Mutations in a minibinder directed at a Pseudomonas fimbrial-type adhesion protein

Target sequence: MKKTLIALGLAVAASTAHALPDSDTILFTGKVNGNTCSIEIVDPYSGATLNPIVLPEAEASKLTGAIDKESTPLGFGISITAGTGCDPTGKKGVVSFAGKDGPAGTGDALHALHPGSAAGVALAIKDNTGAIIPWGAESKEYDLNDTGESNMLFYANLRSTAAVVTAGPVNATIPFVFDLK

Starting binder sequence: MKKVNNYMLPAEDGDETVFASVTESDDKGKLPEIEVMVFPPPSSPIELEVEFEEEDGDKIAKITLKFKDEDGEEKELELEINLDKKELRFLN

This is the structural model for those sequences.
């Protein structure tokens, strides 16, 4: 038996394209309505597979002090590929996100983190204009490429829900639904 | 035919991070549509000006963003997207 760690590990190990990271994670789980579009979470700039995502490190001290303070956003893409059963021509894409731990924050617009995560923050998901897509609501309509892959750009960041933010991991599972309209 | 490309230019020391989405069409005479987001969020709407040029056979979008930053100070960012190489950069 050889497992040569490549030893080591360093990191390496992460040599498989989909090894889980050692840090906090946000896992997206996707569903498509009424079509057989292939759907994937990607780096919106390179197209490389990206799921789970990891937000840029945020300091609790920069989020504490008031509700609605925000951390640096991470862009992520939801990619669909045109093909048999998936014809985006003349249609738009819409996505809704509903984090499994329920809504949080003002107006129930944010996504609560898993228990044991940092306190006083929740996850915001935004469209490509930076507008928050509320928990359970449909996004704006996205233009799609008529052929090949279309990468719909979204952002994720932390938004404070209390004046005091307590450091901790940032873990969430975010079901989403894609629809061609 | 539409084609959408996304771009991100991370902040340099103390500056804003800029994100852009560009939609192009095959339709003759149609210019690309550009949507921009800036972080930290500005305290004013973003005034967006775009000029399209050609450099060395590449299509170029030159973008000027004017806004008040989160402290209310006036900012002007000049950016360039090379639409053929798919690159976004500051113009200083």
């Amino acid at each position: 038996m050889k497992k040569t760690l490549i030893a080591l590990g360093l990191a390496v190990a992460a040599s498989t394209a989909h090894a889980l990271p050692d840090s906090d994670t946000i896992l997206f789980t996707g569903k498509v309505n009424g079509n057989t579009c292939s759907i994937e979470i990607v780096d919106p700039y390179s197209g490389a597979t990206l799921n789970p995502i990891v937000l840029p490190e945020a300091e609790a001290s920069k989020l504490t002090g008031a509700i609605d303070k925000e951390s640096t956003p991470l862009g992520f893409g939801i990619s669909i590929t045109a093909g048999t059963g998936c014809d985006p021509t003349g249609k738009k894409g819409v996505v809704s996100f509903a984090g499994k731990d329920g809504p949080a924050g003002t107006g129930d617009a944010l996504h609560a983190l898993h228990p044991g995560s940092a306190a006083g923050v929740a996850l915001a998901i935004k469209d490509n204009t930076g507008a928050i897509i509320p928990w359970g609501a449909e996004s704006k309509e996205y233009d799609l490429n008529d052929t090949g892959e279309s990468n719909m750009l979204f952002y994720a960041n932390l938004r404070s829900t209390a004046a005091v933010v307590t450091a901790g991991p940032v873990n969430a599972t975010i079901p989403f639904v894609f629809d061609l309209k | 035919m539409k084609k959408v490309n996304n771009y991100m230019l991370p902040a340099e020391d103390g500056d804003e991070t800029v994100f852009a989405s560009v939609t192009e069409s095959d339709d003759k005479g149609k210019l690309p549509e550009i949507e921009v987001m800036v972080f930290p969020p500005p305290s004013s709407p973003i005034e967006l000006e775009v000029e399209f040029e050609e450099e060395d056979g590449d299509k170029i979008a030159k973008i000027t963003l004017k806004f008040k930053d989160e402290d209310g100070e006036e900012k002007e960012l000049e950016l360039e997207i090379n639409l053929d190489k798919k690159e976004l950069r500051f113009l200083n």

The target was a Pseudomonas fimbrial-type adhesion domain-containing protein, or possibly one domain of it, and the binder had 92 residues. The site comprised target strand residues L74, G75, K126, N151 and L153 to Y155, together with loop residues P44, Y45, E70 to P73, N128 to G130 and D143 to D146. All structures and effects described here were predicted computationally, and none was tested by experiment. Each mutant was made from, and compared with, the best design up to that point, called the baseline.

F19M, in the binder's second strand, was expected to hurt. It exchanged an aromatic ring for a flexible thioether, but neither the starting design nor the mutant could be placed reliably on the target, so no contact explained the difference.

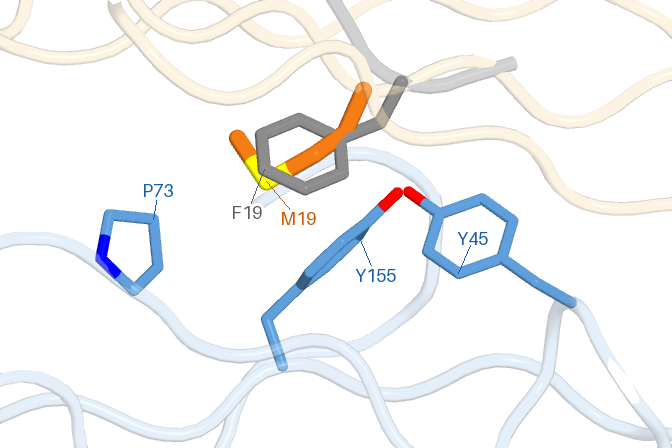
F19M near target Y45, P73 and Y155, with the old side chain in gray, the new one in orange and target residues in blue. Each close-up shows one of several predicted models, with close polar atoms joined by dashes; the text counts only contacts that most of the models share.

M1S/K2S/N6E was expected to help and became the baseline. The binder now adopted a well-defined position, with E6 in its first strand resting against target L153, while the loop residues S1 and S2 made no lasting contact. The benefit could not be assigned to any one mutation.

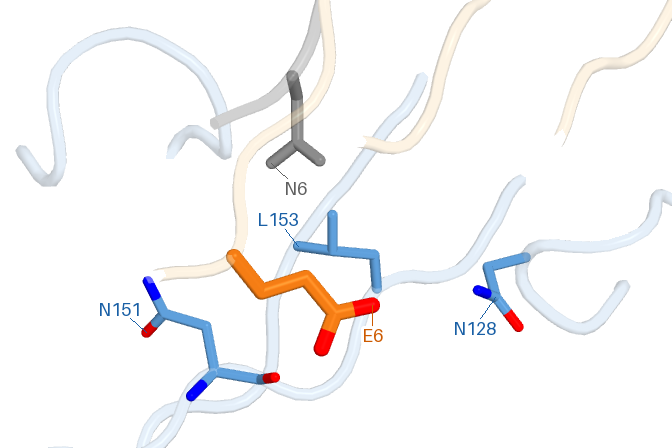
N6E near target N128, N151 and L153, with the earlier binder superimposed on the new pose.

M37F/F39N was expected to hurt badly. In the baseline's third strand, M37 lay against target P73, G130 and Y155, and F39 covered the target loop from E70 to P73. The mutant had no reliable placement, perhaps because a rigid ring fitted poorly at 37, a small amide covered too little at 39, or both.

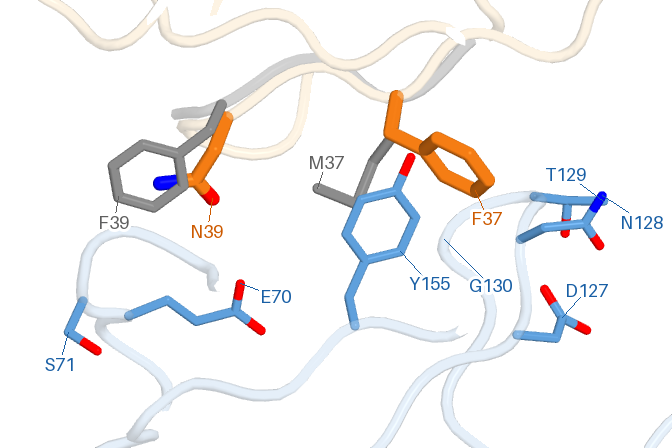
M37F/F39N superimposed on the baseline pose, near target E70, S71, G130 and Y155.

F19Y, too, was expected to hurt severely. Binder F19 had rested on target P73 and Y155, and adding a hydroxyl left the binding mode uncertain. There may have been no room or suitable partner for a polar group at the far end of the ring.

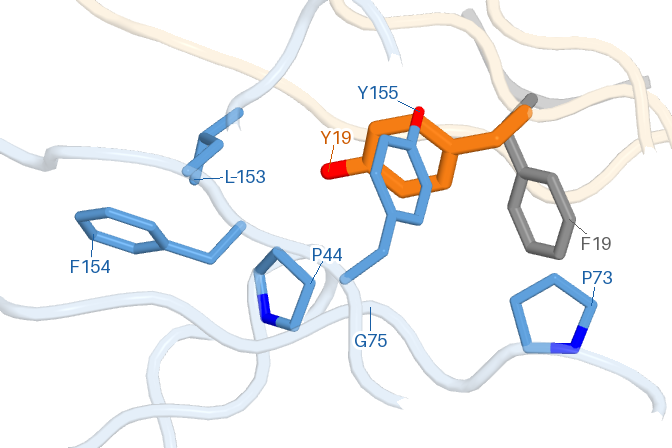
F19Y superimposed on the baseline pose, near target P73, G75, L153 and Y155.

For S21N/M37V/F39D, the expectation was that it would hurt greatly. Binder S21 had only grazed target N128 and L153, whereas M37 and F39 were seated around P73. Shortening 37 and putting a charge at 39 plausibly weakened that packing, although the mutant gave no dependable complex to inspect.

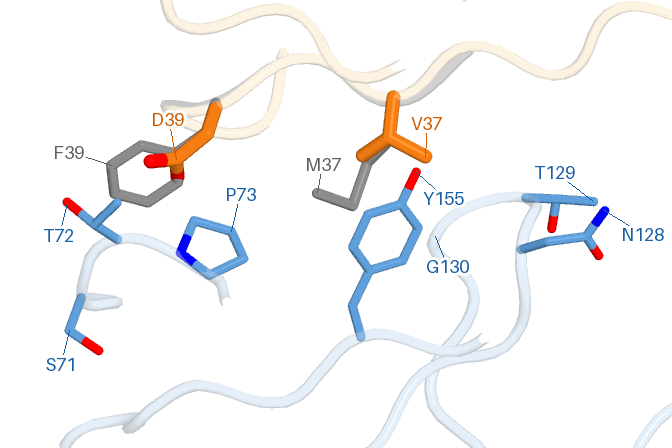
M37V/F39D superimposed on the baseline pose, near target S71, T72, P73 and Y155.

V4I, in the first strand, was expected to help and was carried forward. I4 preserved the backbone hydrogen bond from V4 to target N145 and also packed against D143. The reach of one extra carbon apparently outweighed the loss of packing between binder K3 and target N145.

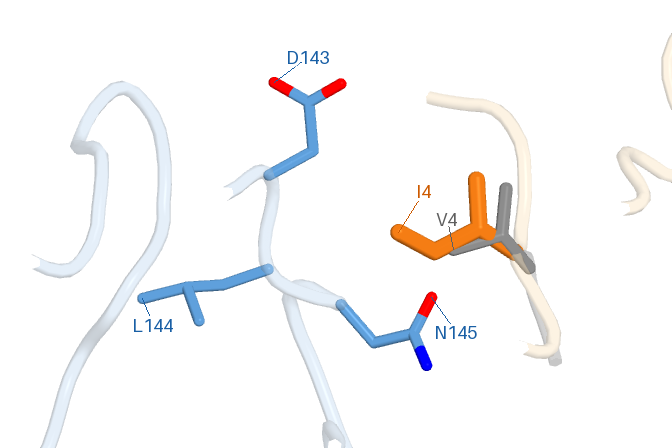
V4I beside target D143, L144 and N145.

E35H/F39H joined the baseline, as it was also expected to help. H35 lay against target T129 as the glutamate had, and H39 still covered S71, T72 and P73 but no longer E70. Binder M8 lost its main-chain hydrogen bond with target P44. The contacts thus did not explain the gain, though they suggested that a smaller, more polar ring could serve at 39.

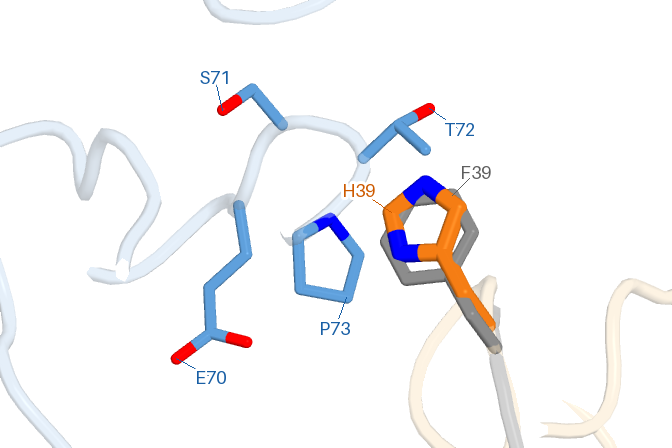
F39H beside target E70, S71, T72 and P73.

Y7I/M8F/A20L was expected to hurt substantially. Binder M8 had fitted among target P44, G75, L153, F154 and Y155, but F8 missed G75 and F154, and binder E6 came away from L153. I7 lacked the tyrosine's glancing contact with P44 and L153, and position 20 made no steady contact in either form. Flexible methionine may have followed this largely nonpolar surface better than a ring, but M8F was not examined alone.

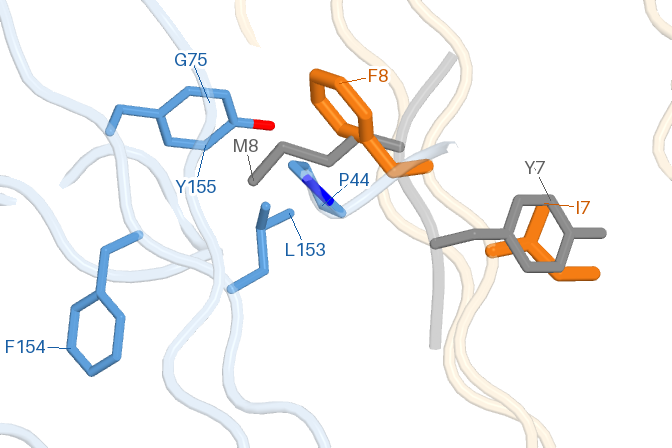
Y7I/M8F near target P44, G75, L153, F154 and Y155.

S2H/E6N/L83F was expected to help, and all three mutations were kept. The restored N6 still packed against target L153 and added a hydrogen bond to the N151 backbone, while binder K3 gained hydrogen bonds to the backbone and side chain of target T147. H2, like S2, only brushed N145, and position 83 stayed out of steady contact. An amide can donate hydrogen bonds where a carboxylate cannot, making N6 a plausible but unproven contributor.

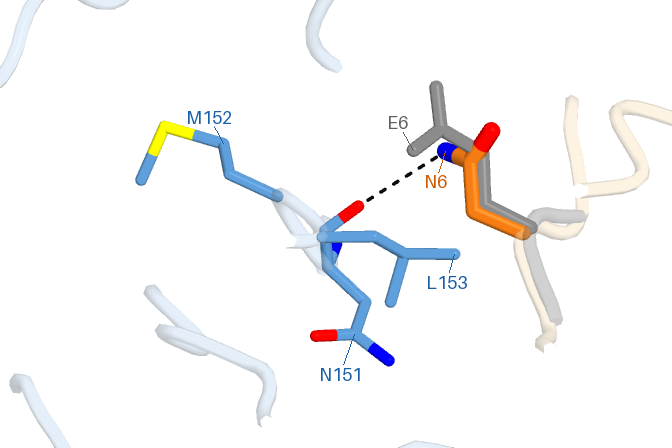
E6N beside target N151, M152 and L153.

I4Q/M37V/H39Q was expected to hurt by a wide margin. It simultaneously replaced the side chains that lay against target D143, against G130 and Y155, and along S71 to P73, and the binder no longer had a trustworthy placement. Disturbing several packing sites was the likely cause, but their shares could not be separated.

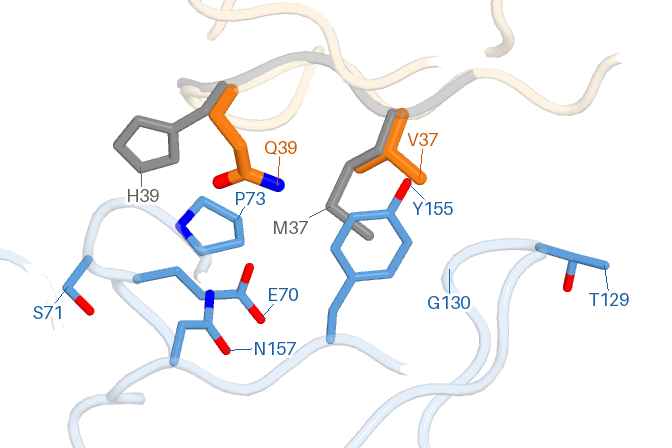
M37V/H39Q superimposed on the baseline pose, near target S71, P73, G130 and Y155.

F19V was expected neither to help nor to hurt, and F19 was retained. Valine still touched target Y155 but not P73, and binder P41 lost contact with target E70. An aromatic ring therefore seemed dispensable at 19.

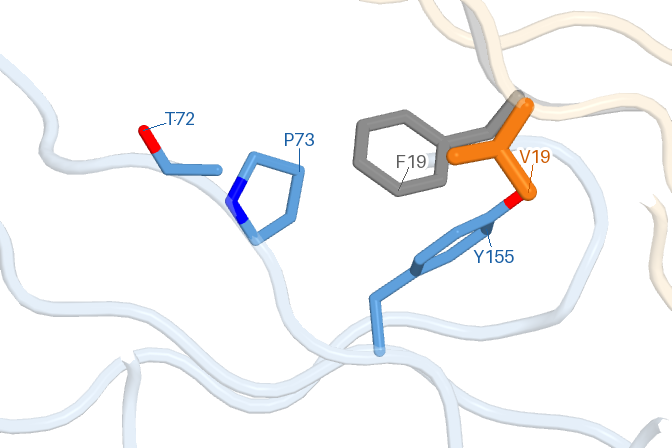
F19V beside target T72, P73 and Y155.

Together, Y7R/F19L/K85F were expected to hurt considerably. L19 maintained packing on target P73 and Y155, and new hydrogen bonds linked binder R7 to the target Y45 backbone and binder S21 to Y155. However, F85 lost the lysine's faint contact with Y45, and binder K3 gave up both its packing on target N145 and its hydrogen bonds to T147. The new bonds apparently failed to compensate.

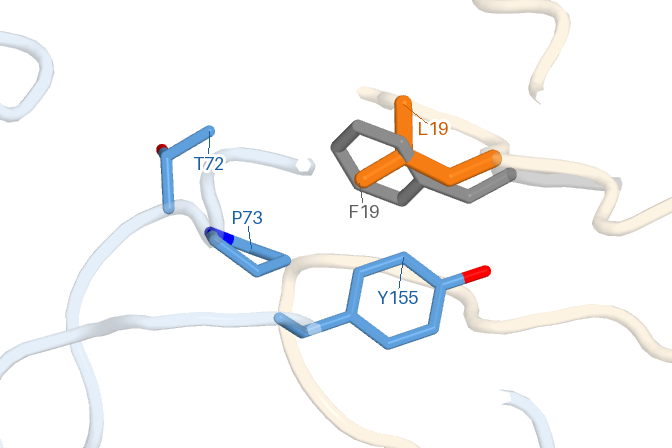
F19L beside target T72, P73 and Y155.

I4H/Y7V was likewise expected to hurt markedly. H4 kept neither the packing on target D143 nor the backbone hydrogen bond to N145, and binder K3 again detached from N145 and T147. Although V7 settled against target P44 and Y45 and binder H39 reached E70, loosening the start of the first strand probably mattered more.

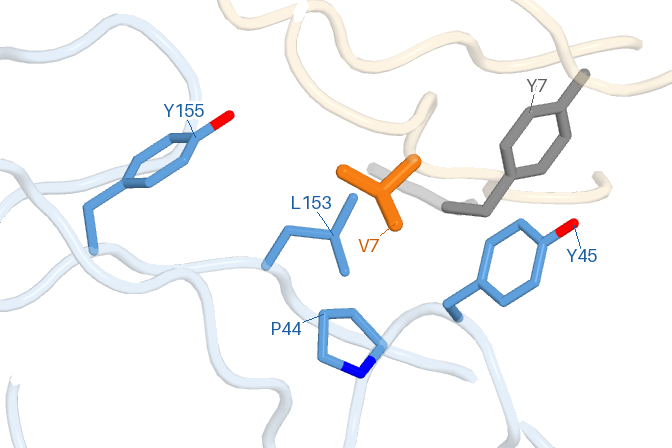
Y7V near target P44, Y45, L153 and Y155.

On its own, M37F was expected to hurt and was discarded. The ring still met target P73 and Y155 but contacted K126 instead of G130. The binder shifted, and its K3 lost the hydrogen bonds to target T147, suggesting that the bulkier group was accommodated at a cost elsewhere in the interface.

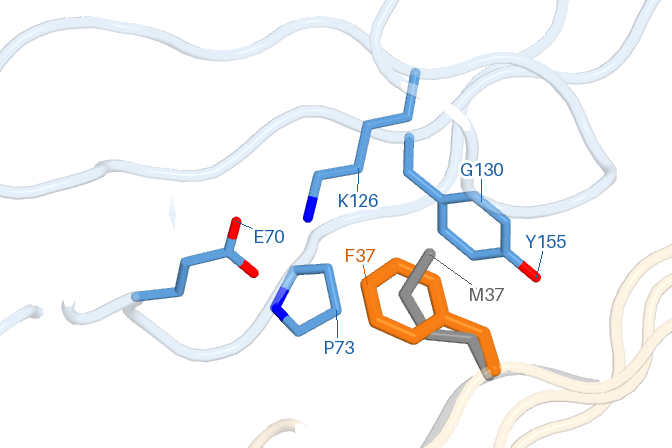
M37F near target P73, K126, G130 and Y155.

F19Q was expected to help and entered the baseline. Glutamine stayed against target Y155 and replaced the ring's packing on P73 with hydrogen bonds to the P73 backbone and to Y45. Binder N6 gained packing on target N151, and binder M8 and P10 took over from L9 against Y45. Binder K3 lost its bond to the T147 side chain, and P41 its contact with E70. An amide on a flexible stem seemed able to reach polar partners unavailable to nonpolar residues or to the rigidly held hydroxyl of tyrosine.

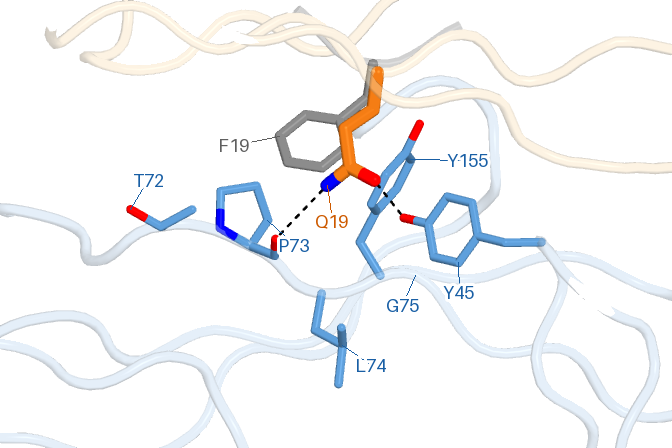
F19Q among target Y45, P73, G75 and Y155.

The reversion I4V was expected to hurt, so I4 stayed. The backbone hydrogen bond to target N145 survived, but packing on D143 disappeared, and renewed contact between binder M37 and target G130 did not offset it. This mirrored V4I and supported a role for isoleucine's extra carbon.

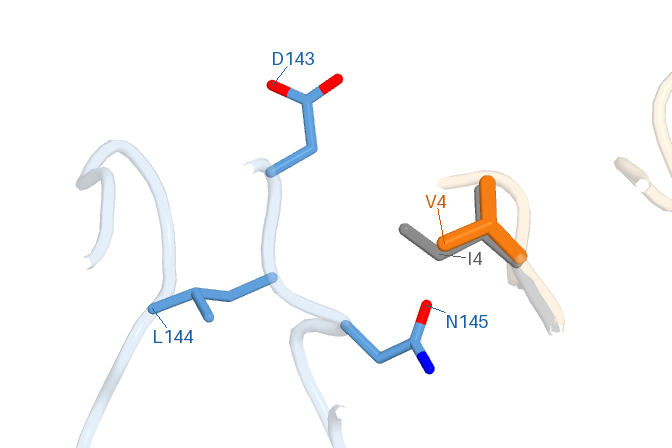
I4V beside target D143, L144 and N145.

The best design overall carried M1S/K2H/V4I/F19Q/E35H/F39H/L83F. It was predicted to be far better than the start, with a confidently modelled interface.

Final binder sequence: SHKINNYMLPAEDGDETVQASVTESDDKGKLPEIHVMVHPPPSSPIELEVEFEEEDGDKIAKITLKFKDEDGEEKELELEINFDKKELRFLN

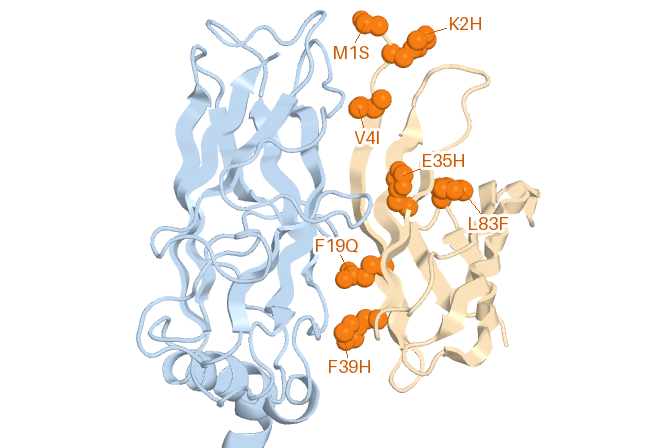
The final complex, with the target in pale blue, the binder in pale orange and side chains differing from the start as orange spheres.

Overall, the predictions favored a binder whose three strands covered target P73, L153 and Y155 while hydrogen bonding to the nearby target backbone. Single mutations gave the clearest support for isoleucine at binder position 4, reaching D143; glutamine at 19, bonding to Y45 and P73 while lying on Y155; and methionine over phenylalanine at 37. Combined mutations more tentatively favored an amide at 6 beside N151, and a ring such as histidine at 39 along S71 to P73. They also pointed to flexible methionine at 8, which in the final model again shared a main-chain hydrogen bond with target P44. Binder S1, P10 and H35 completed the interface at target D146, Y45 and T129, respectively. The predictions disfavored tyrosine at 19, valine at 4, and combinations that put a polar residue at 4, put a ring at 8, or replaced both M37 and the ring at 39.